# Fitting a minibinder to a neutral endopeptidase

How can a small protein cover oily side chains without stranding the charged and polar groups beside them? That is the problem at this site on a Bradyrhizobium neutral endopeptidase, where strands and helices present leucines and aromatic rings among charges and exposed backbone. All structures and effects here come from computer prediction, with no experimental confirmation.

Target: MSDPVSTIFEKASVKQGTEMTEAILSIDAFIEGNNQRAPLQIIVFAPERTDQSEYACLVRAPSLLGPDKLIYGIDQEQAKSLAIGFVKRLLKDKRLVDGSGKALKF

Starting minibinder: MREYRRKVEELAKEFDLFPAAGLGERPDGKRAIYLQFFRKDGSEIFFIKAVAPSKNKARGVSRDLLRRLFEAFQRGEKEEFRALLEEILEELLQ

Co-folded model of the target and the binder:
Amino acid sequence: MSDPVSTIFEKASVKQGTEMTEAILSIDAFIEGNNQRAPLQIIVFAPERTDQSEYACLVRAPSLLGPDKLIYGIDQEQAKSLAIGFVKRLLKDKRLVDGSGKALKF
Amino acid sequence: MREYRRKVEELAKEFDLFPAAGLGERPDGKRAIYLQFFRKDGSEIFFIKAVAPSKNKARGVSRDLLRRLFEAFQRGEKEEFRALLEEILEELLQ
């Protein structure tokens, strides 16, 4: 018996028309604590160039961050690397589980 | 630039802050510094952005100025923090 799809979406699973940017990281999980499981969704979108020629990745994690956050870099690769690093730091002290309660590693 | 990024990360960690430090040369040839600092919960404390027209100069924010800025922030020294931030931004913009 396989667990539900746990942490990473393929490109097509997050795309909704031409308005959506491509996701480079997608986490759909739960944070476990105090006999409770709180749903967690994190999406990091592919880097996009801003109006000011910066590169930024949008990080969406409503339950943890509220508003979306932009992580800036001098180019696409740097913005991507920094955004993934930001997510790792955001989750450092949290226990992630899937829908069955199986621990997820990040 | 890699050494500077590491030094910024080490300093921010001392104040329990986590940086996203975007440093280097953009595809348009300009040099840029994007220093974002966050608490553990992901809240953004401040964002320092500078873009230099000169390709031959890469000046990072002085480690001493950053340390003093973080210390003023932790002590709640509002006037000192603002003055240090203005000094940092002036240095980066010119």

Each variant makes replacements in the template, the best binder so far, and is compared with it. Replaced residues always belong to the binder, and their contact partners to the target.

## Variant 1

Binder Gly24 grazes the target's Ile74, while Gln36, one strand over, hydrogen-bonds to the backbone of Leu70 and Tyr72 and rests against Tyr72. Should we expect G24K with Q36A to leave binding intact, or change it?

Change it, much for the worse: no reliable complex is predicted. Alanine cannot make those side-chain hydrogen bonds, and lysine may crowd the glycine's space. Either could be responsible.

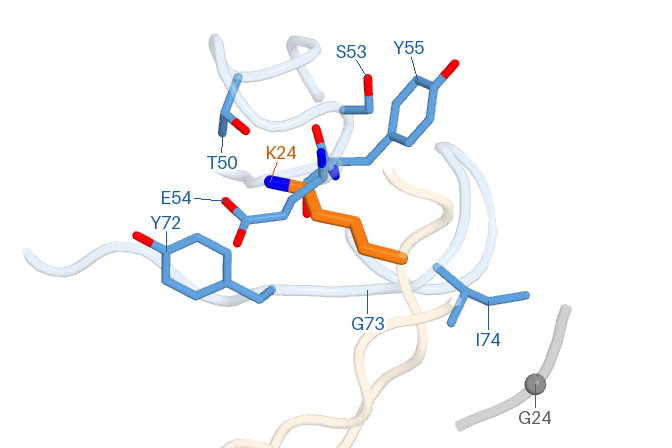
G24K near target Tyr72, Gly73 and Ile74, with the old side chain gray, the new one orange and target residues blue. These views use one predicted model apiece and draw its polar contacts as dashes; the text follows the consensus of the predictions, so the two can differ.

## Variant 2

Ala32, on the binder's second strand, brushes Ile74, and the loop residue Lys40 forms a salt bridge with target Asp93. How is predicted binding affected by A32L and K40M?

Very negatively, with no dependable pose. Methionine gives up the charge pair, and leucine may be too bulky for its place in the sheet.

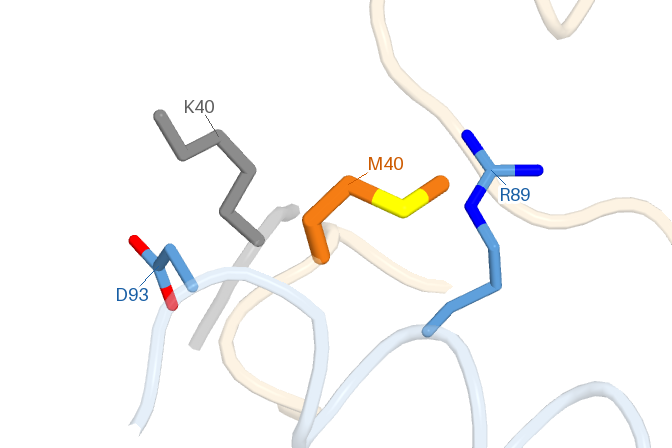
K40M beside target Arg89 and Asp93.

## Variant 3

Gly22, on the binder's first strand, lightly touches Tyr72, Ile74, Gln78 and Leu82, while loop residue Asp28 skims Ser53. Are G22A and D28S likely to harm binding?

Yes, harm is predicted. Ala22 presses against Gly73 and Gln78, Ser28 makes no lasting contact, and binder Leu23 loses its backbone hydrogen bond to Gln78. The added methyl may hold the strand away from the target.

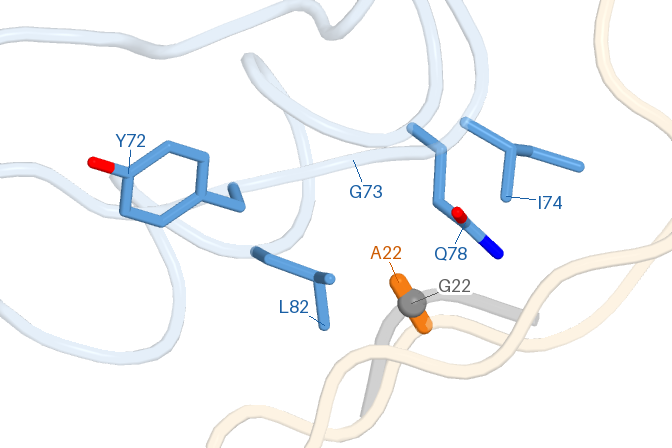
G22A among target Tyr72, Gly73, Ile74, Gln78 and Leu82.

## Variant 4

Pro19, in the first strand, has no regular partner, and loop residue Asp41 just reaches target Leu64, Leu65 and Leu90. Would P19F with D41L leave predicted binding intact?

No, it becomes far worse, and the binder finds no convincing placement. Leucine looks suited to those neighbors, but the original proline or aspartate may help shape the binder's backbone.

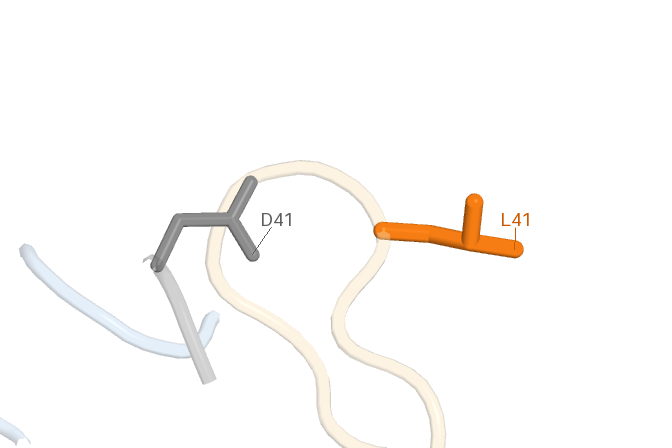
The binder around D41L, with no target residue near enough to draw.

## Variant 5

Binder Gln36 bonds to the target's backbone, and both it and third-strand Phe47 lie against Tyr72. What do Q36I and F47Y do to modelled binding?

They weaken it severely, leaving no trustworthy pose. Both variants lacking Gln36 fare this way, which suggests that its amide matters, although each carries a second replacement.

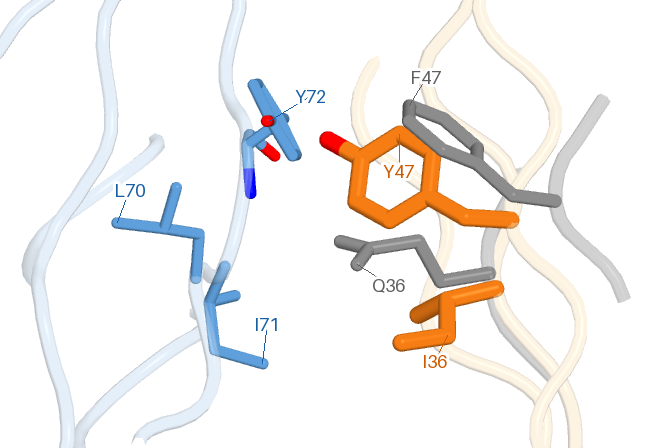
Q36I and F47Y beside target Leu70, Ile71 and Tyr72.

## Variant 6

Glu9, in the binder's first helix, has no stable target contact, and first-strand Glu25 grazes Ile74. Are E9R and E25D likely to be harmful?

No, they are predicted to be about neutral. Arg9 gains no partner, and Asp25 keeps both the charge and the glancing contact, so the interface probably changes little.

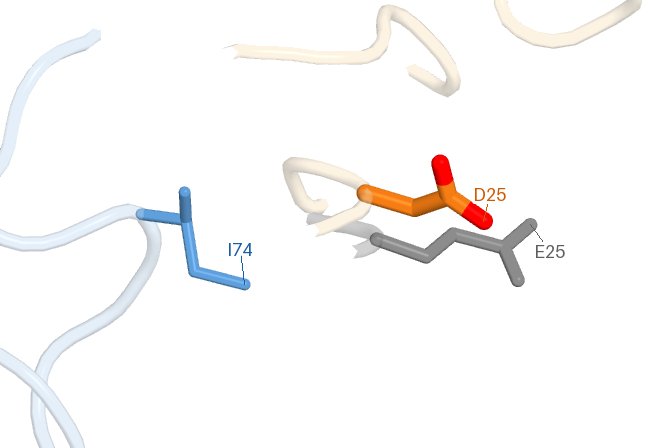
E25D near target Ile74.

## Variant 7

Ala32 brushes Ile74, while Lys49, on the binder's third strand, hydrogen-bonds to Gln52 and forms a salt bridge with Glu54. Should we expect A32P with K49F to change binding?

Yes, greatly for the worse, with no credible complex predicted. Proline can disrupt a strand, and phenylalanine cannot balance the target's negative charge. This variant cannot separate the two explanations.

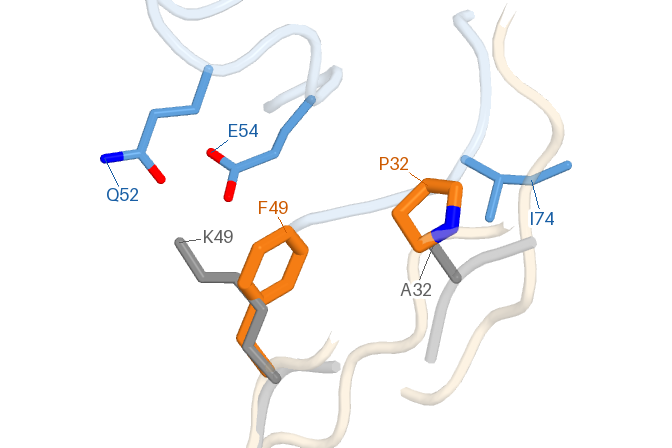
A32P and K49F with target Gln52, Glu54 and Ile74.

## Variant 8

First-strand Ala21 just meets target Leu82, and Lys40 pairs with Asp93. How does predicted binding respond to A21I and K40E?

Positively, and this variant becomes the template. Ile21 still only skims Leu82, while Glu40 forms a salt bridge with target Arg89. The new charge pair may help, as may isoleucine's preference for strands.

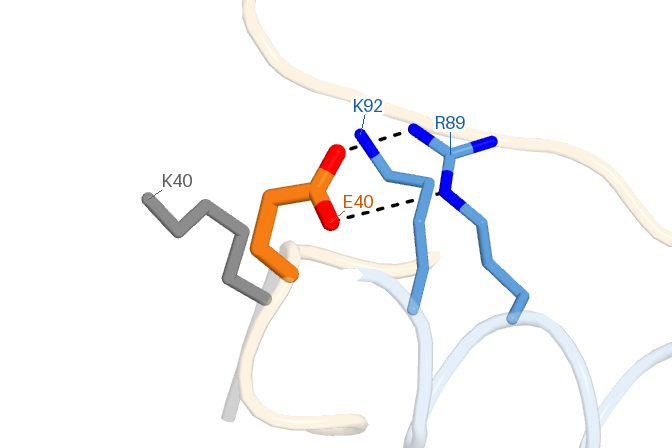
K40E near target Arg89 and Lys92.

## Variant 9

First-strand Ala20 grazes Ile71, and loop residue Pro27 sits against Tyr55 and Asp75. Are A20V and P27E likely to hurt binding?

No, the prediction is roughly level, so the template stays. Val20 nestles against Leu82, and Glu27 lies against Tyr55 and hydrogen-bonds to it, but no longer meets Asp75. Gains and losses may cancel.

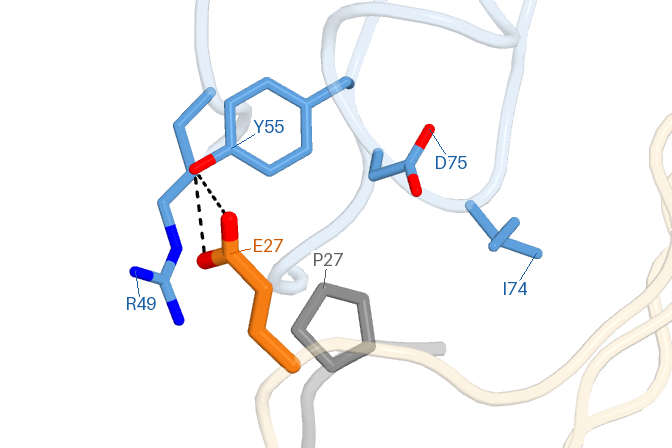
P27E with target Arg49, Tyr55, Ile74 and Asp75.

## Variant 10

Binder Asp41 lies at the fringe of the target's three leucines, and Leu93, in the binder's third helix, has no regular partner. Should D41E with L93F leave binding intact, or change it?

Leave it essentially intact, by prediction. Glu41 keeps the charge and the same faint contacts, and Phe93 gains none, which probably explains the small difference.

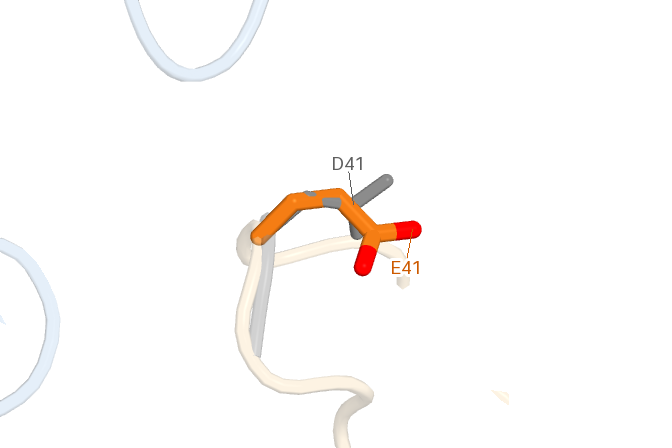
The binder around D41E, with no target residue within drawing range.

## Variant 11

Second-strand Arg31 makes no lasting target contact, while Phe47 leans on Tyr72. How is computed binding affected by R31Y and F47A?

Positively, and both replacements enter the template. Tyr31 has no partner either, and Ala47 only brushes Thr7 and Ile8. Binder Lys49 now lies against Tyr72 and gives up its hydrogen bond to Gln52. Removing the ring may let lysine settle there, though Tyr31 could contribute through the fold.

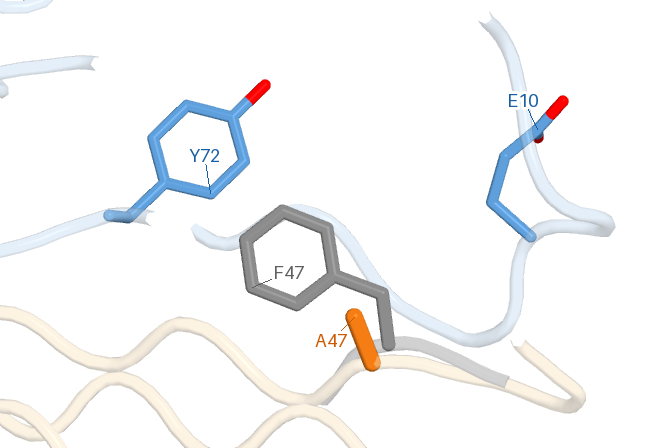
F47A near target Glu10 and Tyr72.

## Variant 12

In this template, first-strand Arg26 hydrogen-bonds to the backbone of Gln52 and rests on Ser53 and Ile74, while Ala47 skims Thr7 and Ile8. Are R26K and A47F likely to be harmful?

Yes, the predicted loss is large. Lys26 retains only Ile74. Phe47 returns to Tyr72, while binder Gln36 and Lys49 stop packing there. Lysine probably cannot match arginine's reach and broad bonding group, and the ring may displace its neighbors.

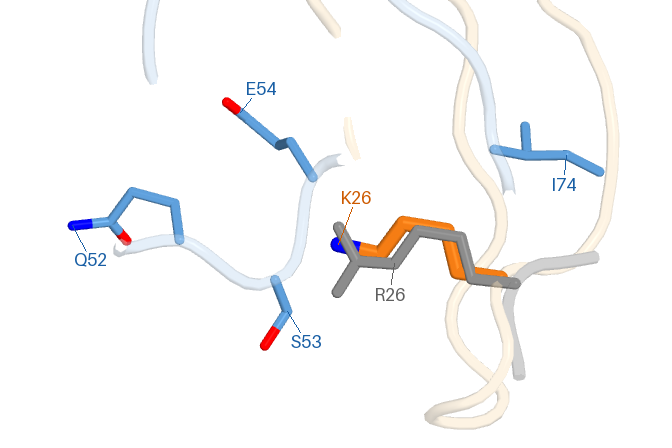
R26K with target Gln52, Ser53, Glu54 and Ile74.

## Variant 13

Tyr4, in the binder's first helix, has no stable target contact, and in this template's model Glu40 only grazes Arg89 and Leu90. Should we expect Y4F with E40K to change binding?

No, it is predicted to stay about the same, and the template stands. Phe4 has no partner, and Lys40 grazes the same two residues. The acid at position 40 therefore seems dispensable here.

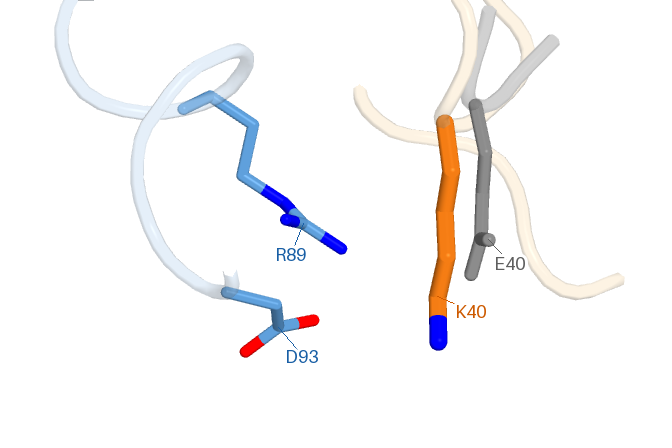
E40K beside target Arg89 and Asp93.

## Variant 14

Binder Ile21 lightly touches Leu82, and Asp28 skims Ser53. How do I21Y and D28H affect predicted binding?

Very negatively, with no reliable placement. Tyrosine may be too large at 21. However, both variants that replace Asp28 lose ground, so that aspartate may support its loop.

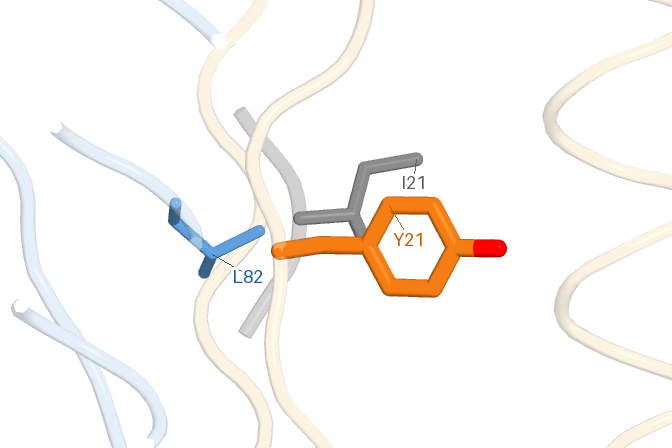
I21Y near target Leu82.

## Variant 15

Tyr4 and Leu11 both sit in the binder's first helix, without regular target contacts. Are Y4F and L11V likely to harm binding?

No, they are predicted to help, and both join the template. Neither new residue gains a partner, so contacts do not explain the improvement. Altered packing within the binder is one possibility.

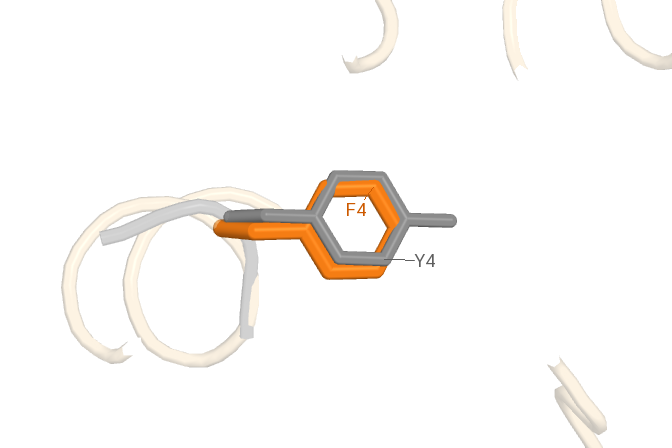
The binder around Y4F, with no target residue close enough to show.

## Variant 16

Ile21 grazes Leu82, and Glu40 again forms its salt bridge with Arg89 in the current template. Would I21P with E40K leave binding intact, or change it?

Change it, for the worse in the prediction. The pose shifts, Pro21 presses on Leu82, and Lys40 only brushes Leu90. Since E40K is tolerated in variant 13, strand distortion by proline is a reasonable suspect, though this time a salt bridge is also lost.

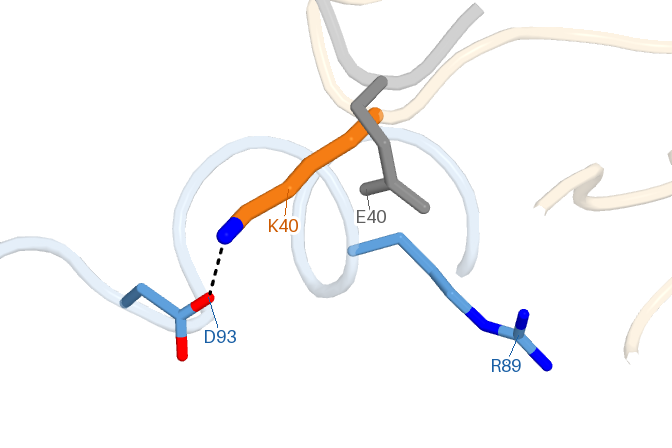
E40K with target Arg89 and Asp93.

## What the target wants

The best design is variant 15, carrying Y4F, L11V, A21I, R31Y, K40E and F47A. It has a confidently modelled interface and is predicted to bind far better than the starting minibinder.

Final minibinder: MREFRRKVEEVAKEFDLFPAIGLGERPDGKYAIYLQFFREDGSEIFAIKAVAPSKNKARGVSRDLLRRLFEAFQRGEKEEFRALLEEILEELLQ

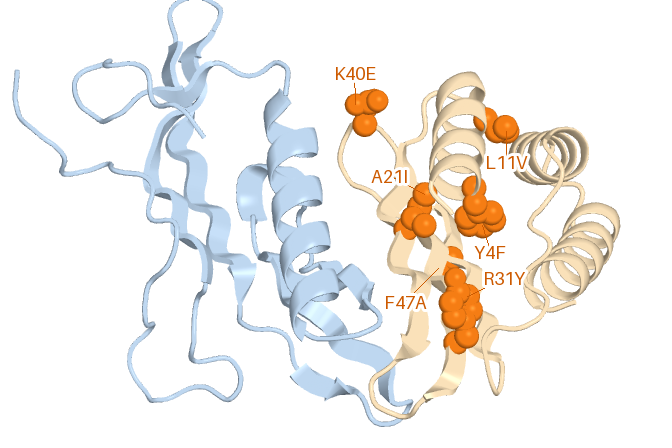
The final complex, with the target pale blue, the binder pale orange and side chains that differ from the start as orange spheres.

The predictions favor a binder sheet that combines aromatic packing with well-placed polar groups. Binder Phe18 covers target Phe86 and Arg89, Phe38 meets Ile71 and Phe86, and Tyr34 spans Glu54 and Tyr72 through Ile74. Pro27 rests on Tyr55 and Asp75.

For the polar contacts, the models favor glutamine at 36 for the backbone of Leu70 and Tyr72, arginine at 26 for the backbone of Gln52, and lysine at 49 for Glu54. Glutamate at 40 can pair with Arg89, though it appears optional. Glycine at 22 seems to preserve the bond from binder Leu23's backbone to target Gln78, and a small residue at 47 seems to leave Lys49 room against Tyr72.

Because every replacement comes in a pair, the cautions are tentative. The predictions argue against stripping those polar groups, adding bulk at 22, 24 or 32, putting proline at 21 or 32, and removing the loop acids at 28 and 41.